Our target is an adenylate cyclase from Aerococcus christensenii, possibly a single domain of it: MNYVLETEFKNILSPEEYHKLLTHFKLDQQTANEQNNLYFDTASGQLKEAHAALRLRLTPSYAHLTFKQKFNSAQSKEVTDSLPLPLGQTIWQTGQLEIGPHVQDVLVELGIEPADLQILGRFHTKRLSGEWQGNTLVLDACHFPNFNDFELEMESPDSLEEAEKAFHRFLSTYHIPRRPSKQKVARMLLSDALYSFKTQSLKKGGRE

Our starting binder is a nanobody, numbered sequentially rather than by an antibody scheme: EVQLVESGGGLVQAGGSLRLSCVASGIDISKSRLAWYRQPPGNERDWVATILGAYDVYADSVKGRFTVSRDNAKNTLYLQMNSLEPEDTATYYCWDRDNGIWGQGTLVTVSS

Backbone model:
Amino acid sequence: MNYVLETEFKNILSPEEYHKLLTHFKLDQQTANEQNNLYFDTASGQLKEAHAALRLRLTPSYAHLTFKQKFNSAQSKEVTDSLPLPLGQTIWQTGQLEIGPHVQDVLVELGIEPADLQILGRFHTKRLSGEWQGNTLVLDACHFPNFNDFELEMESPDSLEEAEKAFHRFLSTYHIPRRPSKQKVARMLLSDALYSFKTQSLKKGGRE
Amino acid sequence: EVQLVESGGGLVQAGGSLRLSCVASGIDISKSRLAWYRQPPGNERDWVATILGAYDVYADSVKGRFTVSRDNAKNTLYLQMNSLEPEDTATYYCWDRDNGIWGQGTLVTVSS
């Protein structure tokens, strides 16, 4: 089983912070990586209980099915199967997941039946990447139904301790308060708080 | 036809607990994005909590006191309300986001 190990830190950005970083790092001069993301778990949350996520990422040029499992708040392992693009497009449209061989092995290890996986949600990400002091910077504009947010990620090749120091140094340098990111599914569900009841007709036992 | 029927409301003293039920028909709640809202007397309807599968989120005002859960065999959504306060007095509604369907509500009154 081939895992990719990651050390990364994440922070929510205000729109002003996002645009300031874009301009400062000249990231607005590159073509963004436009991503359609689809997340899965079982109804009982077997991936959640394993501190893991399963995601299809679909772009114009590739489809990746990725299992990611966290060891701690900053470190995780990933397993990715590259799918044929037409298969990824079909999964995106129907939600009927077909598992690649490496993800299949991980699901077997966790005792997860692929037929029990269901859609958690779909969202779009506009991703721009740069570098800062030997670290990879990622700026994501995340588009959920009815709301958007912005996220900073910093991926580091260094030890966990050095990576954390670099991350806090970055935030301090650019005057960004620490705002830990919630999981993407949780951010999607919080959009219900934005659903104003003031503008909708009340329906009882029937149609709106 | 999708229907949601709330029950379990009533009078309870401050500091007490109450569990609300929302029985669904015409949908499979194990696959549905469902929510609880509440409407205090004379006020607008406010979001309380949302659940999708094993994922749940709560309004800040109820976080740590209220818990959403499901019984898939009974196709029923629950709201466990602990450490109730007079400010929790409201009519509570369950909501199916995908179909835009509300229940008829159940009244909770918290006395001081």

The site on the target has two parts. One is a helical stretch from Val185 to Lys203, with exposed hydrophobic side chains around an acidic Asp192. Beside it lies a patch built from Asp41 to Lys48 and the strand from Gln118 to Leu120. The nanobody's CDR2 bridges the two, while CDR3 and the framework lie against the helical stretch.

Every structure here is a model, and every verdict on binding is a prediction from the modelled interface, not a measurement. At each step we compare a variant with the reference, the best design so far.

## Step 1: Leu52 and Arg97

If the binder acquires L52I and R97E, the complex is predicted to be far less stable. In the reference, CDR2's Leu52 rests on target Leu120 and Leu189, and CDR3's Arg97 forms a salt bridge with target Asp192. The variant finds no reliable pose, perhaps because an acid now faces an acid.

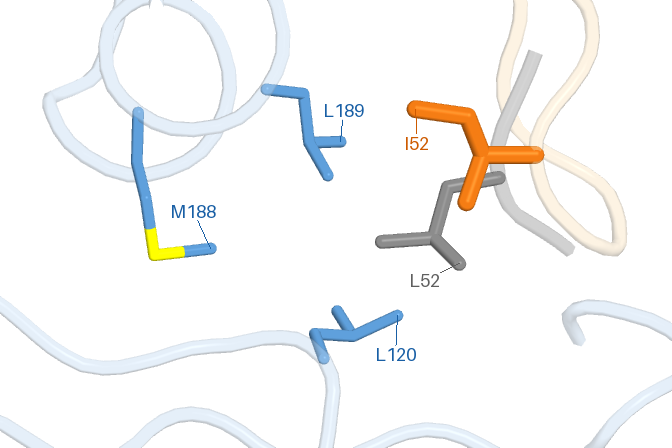
L52I near target Leu120, Met188 and Leu189, with the old side chain gray, the new one orange and target residues blue. Throughout, dashed lines are the polar contacts of just the one model drawn; some don't hold up in repeat predictions, and the text doesn't count them.

## Step 2: The same pair of positions

The variant with L52I and R97Q behaves as a weaker binder in the model. Its pose is also uncertain, but the loss is smaller than in step 1. Neutral glutamine gives up the salt bridge without repelling target Asp192, which may explain the difference.

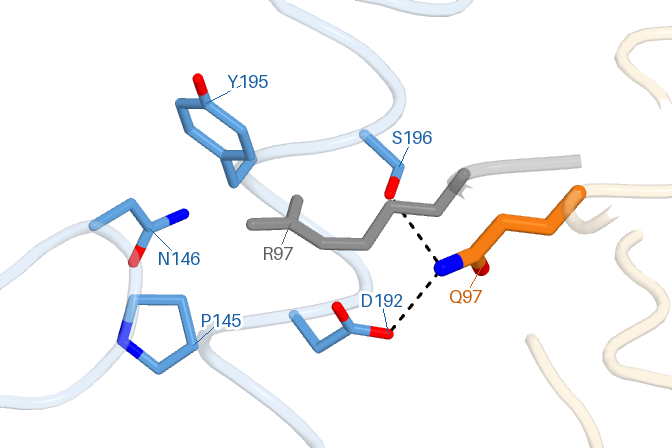
R97Q near target Asp192, Tyr195 and Ser196.

## Step 3: Ser30 and Tyr55

S30T with Y55V yields a binder predicted to grip far less firmly, with no dependable pose. CDR1's Ser30 bonds to target Gln118 through backbone, which threonine could preserve. CDR2's Tyr55 hydrogen-bonds to target Asp41 and packs against Asp41, Lys48, Leu120 and Val185. Valine is probably too short to stand in for it.

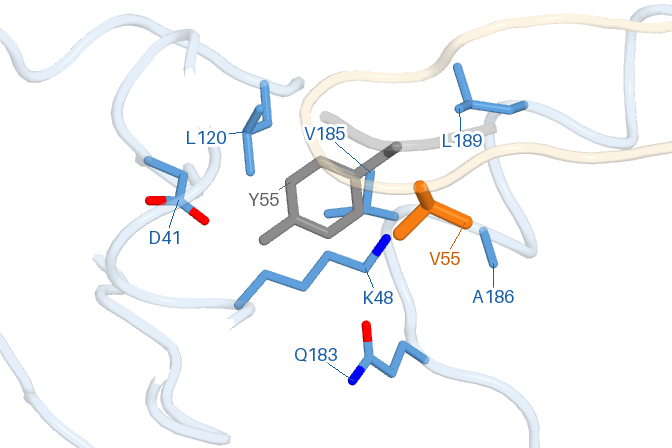
Y55V, laid onto the reference pose, near target Asp41, Lys48, Leu120 and Val185.

## Step 4: Leu52, Trp95 and Gly100

With L52W, W95H and G100R in place, predicted engagement is far worse, and the binder never settles. Tryptophan may crowd Leu52's place beside target Leu120, while histidine offers less surface than CDR3's Trp95 lays on target Tyr195. The binder's Gly100 has no steady contact to lose.

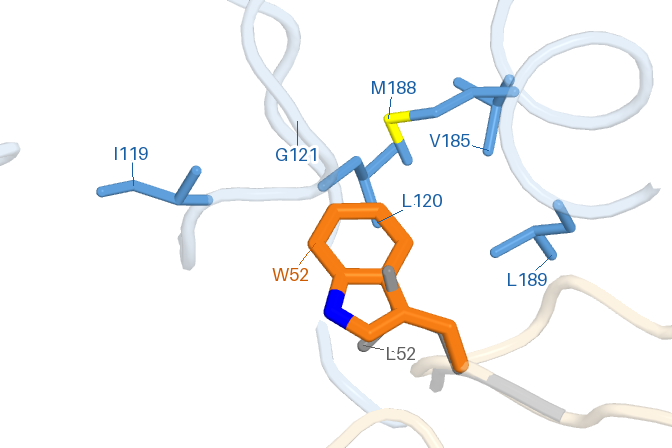
L52W, laid onto the reference pose, near target Leu120, Met188 and Leu189.

## Step 5: Arg33, Gly53 and Tyr55

Put simply, R33L, G53K and Y55G make the modelled binder stick far less tightly. CDR1's Arg33 pairs with target Asp192, hydrogen-bonds to Ser191 and the Met188 backbone, and leans on Leu189. Leucine cannot supply those polar bonds. The binder also loses its Tyr55 ring and gains a lysine where Gly53 grazes target Ala43 and Gln118. No clear pose survives.

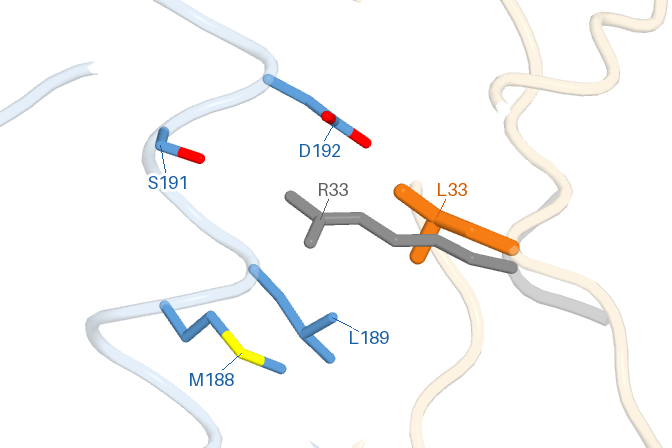
R33L, laid onto the reference pose, near target Met188, Leu189, Ser191 and Asp192.

## Step 6: Lys31, Tyr55 and Ile101

The bottom line on K31R, Y55F and I101L is far poorer predicted binding, without a convincing pose. The substitutions look mild: the binder's Lys31 rests on target Gln118, and its Ile101 only brushes target Arg207. But phenylalanine lacks the hydroxyl that Tyr55 can offer target Asp41, so the ring alone may not suffice.

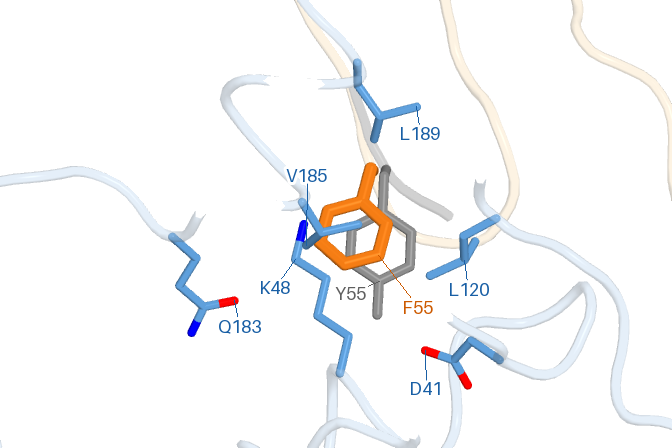
Y55F near target Asp41, Lys48, Leu120 and Val185.

## Step 7: Ser30 and Gly53

If the binder acquires S30P and G53L, the complex is expected to be about as stable as before. The new Leu53 nestles against target Asp41, Ala43, Gln118 and Leu120, but Pro30 loses the backbone bond to Gln118. As the pose shifts, binder Tyr37 reaches target Phe197 and binder Arg97 bonds to target Ser196, while binder Val57 leaves target Ala186. Gains and losses seem to cancel, and the reference stays.

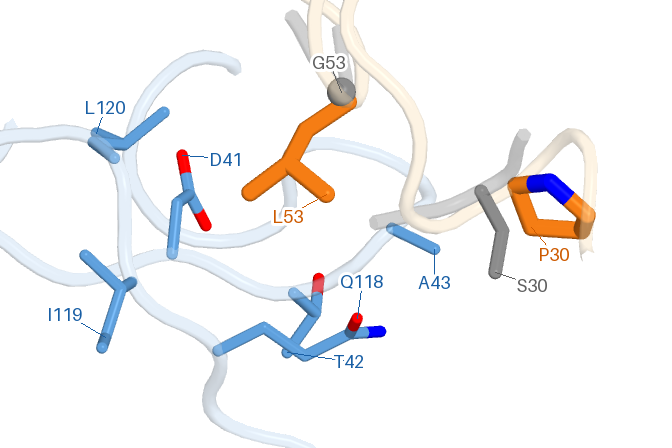
G53L and S30P near target Asp41, Ala43, Gln118 and Leu120.

## Step 8: Thr50, Tyr55 and Val57

The variant with T50R, Y55V and V57W behaves as a far weaker binder in the model, and cannot be placed reliably. In CDR2, Thr50 hydrogen-bonds to target Asp192 and touches Leu189, while Val57 fits against target Ala186, Leu189 and Leu190. Large replacements may overfill these spaces, though losing Tyr55 could be enough.

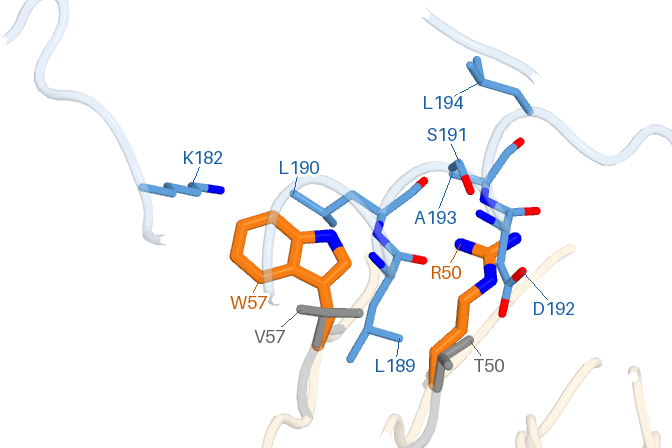
V57W and T50R, laid onto the reference pose, near target Leu189, Leu190 and Asp192.

## Step 9: Thr50 and Ala54

T50V with A54P yields a far looser predicted grip and no settled pose. Valine matches threonine's shape but cannot hydrogen-bond to target Asp192. CDR2's Ala54 makes backbone bonds to target Ala43 and Lys48, which proline, being rigid and lacking an amide hydrogen, may disrupt.

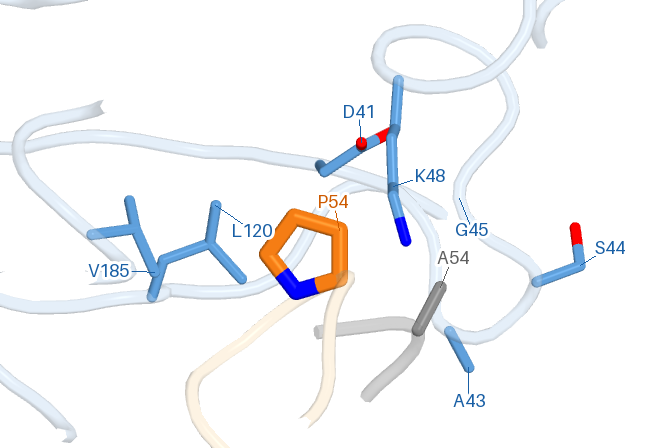
A54P, laid onto the reference pose, near target Ala43 and Lys48.

## Step 10: Thr50 and Tyr55

With T50Q and Y55W in place, the target is predicted to be engaged far less well, and the pose is unresolved. Glutamine is longer than the threonine that meets target Asp192, and tryptophan cannot reproduce tyrosine's hydroxyl at target Asp41. Being polar or aromatic may not be enough without the matching shape.

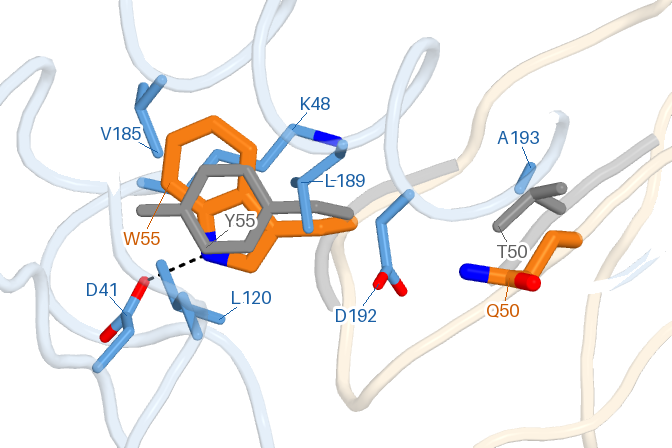
Y55W and T50Q near target Asp41, Lys48, Leu189 and Asp192.

## Step 11: Leu52 and Gly100

Put simply, L52A and G100Y make the modelled binder stick far less tightly, with no trustworthy pose. Alanine probably leaves a gap where Leu52 meets target Leu120 and Leu189. We cannot separate that from the effect of adding a ring to CDR3.

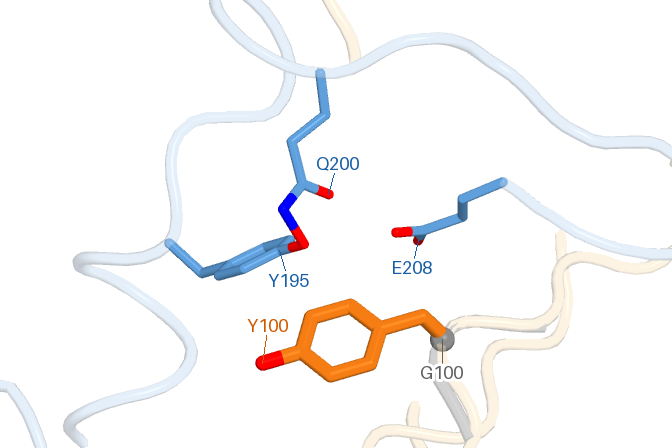
G100Y, laid onto the reference pose, near target Tyr195, Gln200 and Glu208.

## Step 12: Val57 and Arg97

The bottom line on V57I and R97Q is far poorer predicted binding, again without a firm placement. The binder gives up Arg97's salt bridge to target Asp192, and isoleucine's extra carbon may fit badly against target Ala186, Leu189 and Leu190.

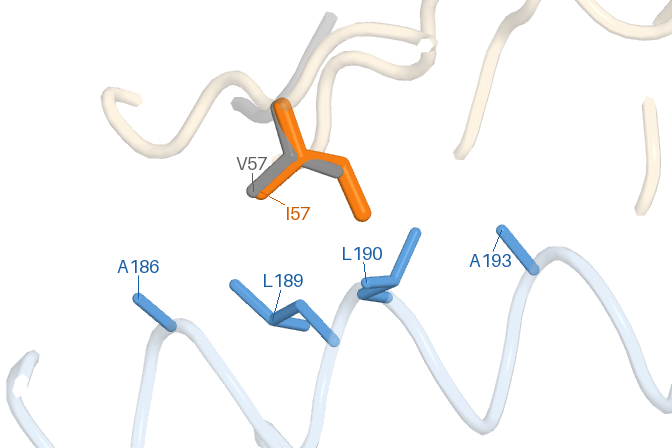
V57I near target Ala186, Leu189 and Leu190.

## Step 13: Arg33 and Tyr55

If the binder acquires R33L and Y55A, the complex is predicted to be far less stable. Losing the bonds to target Asp192 and Asp41 together would loosen both parts of the site, which may be why no clear pose emerges.

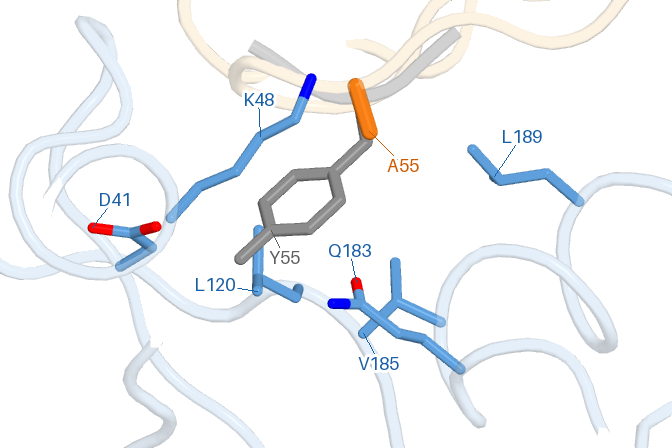
Y55A, laid onto the reference pose, near target Asp41, Lys48, Leu120 and Val185.

## Step 14: Ser30, Arg97 and Gly100

The variant with S30P, R97E and G100D behaves as an improved binder in the model, and becomes the reference. The pose shifts. Glu97, in place of a salt bridge to target Asp192, hydrogen-bonds to target Ser196. Asp100 now bonds to target Gln200 and pairs with Lys203. Framework Tyr37 and Trp47 gain packing on target Phe197, and Trp47 on Leu194 too.

There are costs: Pro30 only skims target Ala43 and Gln118, binder Arg33 and Leu52 leave target Leu189, and binder Val57 leaves Ala186. R97E also appeared in step 1, so its value seems to depend on its partners and the pose.

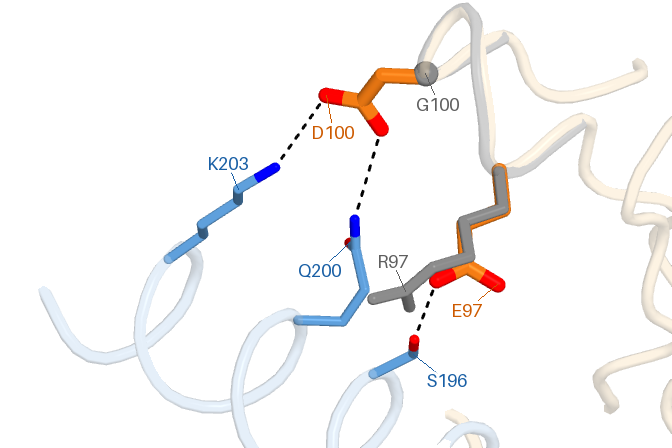
R97E and G100D near target Ser196, Gln200 and Lys203, with the old binder laid onto the new pose.

## Step 15: Ser32 and Gly53

S32H with G53L yields a binder predicted to grip more firmly, and we carry both forward. Position 32 in CDR1 makes no steady contact before or after. Leu53, however, covers target Asp41, Thr42, Ala43, Gln118 and Leu120, which glycine hardly reaches. Binder Lys31 regains target Gln118, and binder Leu52 regains target Leu189. Filling this space is the likelier cause, though neither substitution is tested alone.

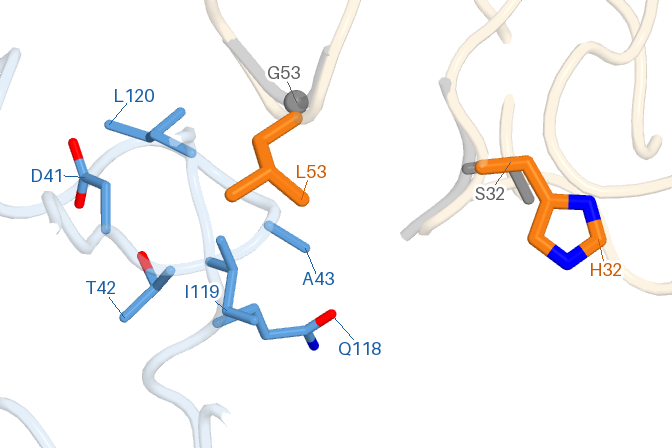
G53L and S32H, with target Asp41, Thr42, Ala43, Gln118 and Leu120.

## Step 16: Ile29 and Leu52

With I29V and L52I in place, predicted engagement is better, and the reference changes again. CDR1's position 29 has no steady contact either way. Ile52 keeps target Leu120 but releases Leu189, which binder Tyr55 picks up. Framework Arg70 regains a bond to the target's Ala43 backbone, while binder Thr50 loses target Ala193. These trades do not clearly explain the gain, but isoleucine suits this background despite steps 1 and 2.

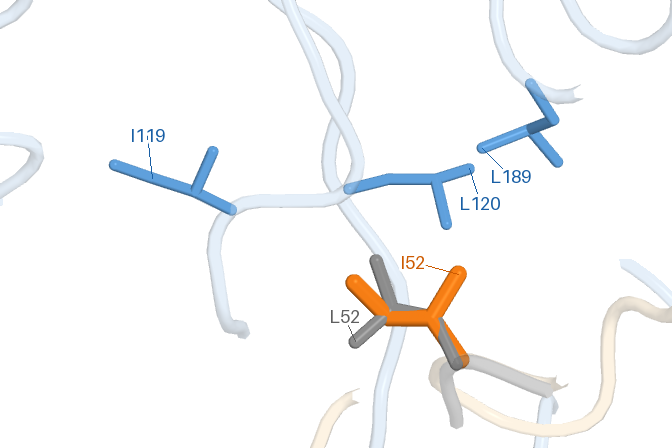
L52I near target Ile119, Leu120 and Leu189.

## Step 17: Leu53 and Asp100

Put simply, L53V and D100A make the modelled binder stick far less tightly, and its pose becomes uncertain. Valine probably cannot cover the patch that Leu53 fills between target Ala43 and Leu120, and alanine cannot pair with target Lys203. Either loss could be responsible.

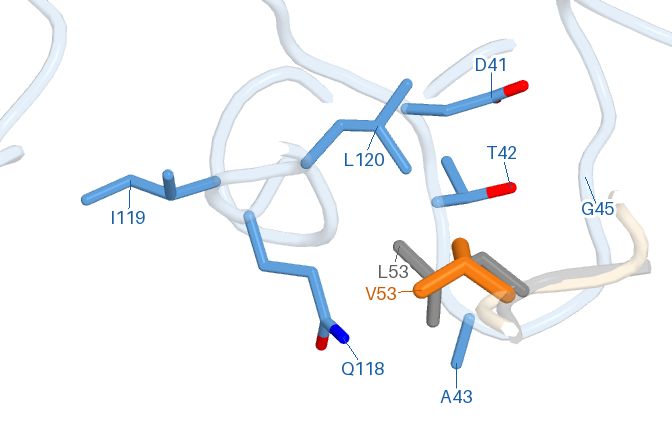
L53V near target Asp41, Thr42, Ala43, Gln118 and Leu120.

## What this target wants

The best design comes from step 16 and carries I29V, S30P, S32H, L52I, G53L, R97E and G100D. It has a confidently modelled interface and far better predicted binding than the start.

Its sequence is: EVQLVESGGGLVQAGGSLRLSCVASGIDVPKHRLAWYRQPPGNERDWVATIILAYDVYADSVKGRFTVSRDNAKNTLYLQMNSLEPEDTATYYCWDEDNDIWGQGTLVTVSS

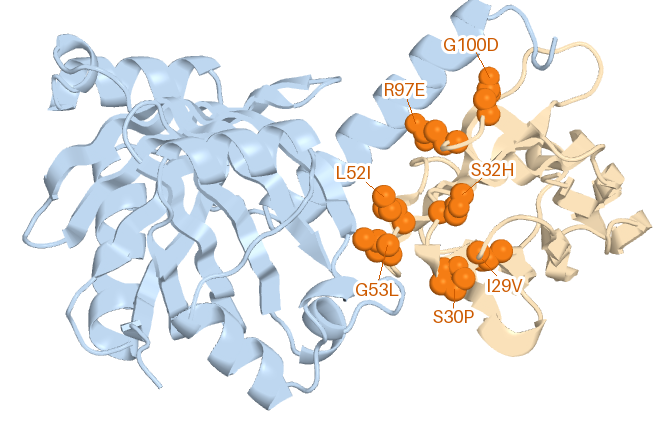
The final complex, with the target pale blue, the binder pale orange and side chains that differ from the start as orange spheres.

In CDR2, the predictions favor tyrosine at 55, bonding to target Asp41 and packing among Lys48, Leu120, Val185 and Leu189. They favor medium-sized aliphatic neighbors: Ile52 and Leu53 on target Leu120, and Val57 on target Leu189 and Leu190.

Along the helical stretch, they favor the binder's Arg33 opposite target Asp192, and its aromatic Tyr37 and Trp47 against target Phe197. In the shifted pose, CDR3 does well with acids, Glu97 at target Ser196 and Asp100 at target Lys203.

Because substitutions always come in groups, each preference is an inference. Still, the predictions argue against replacing binder Tyr55, Arg33 or Thr50, putting proline at 54, enlarging 57, making 52 tiny or bulky, and removing the positive charge at 97 without a new CDR3 contact to compensate.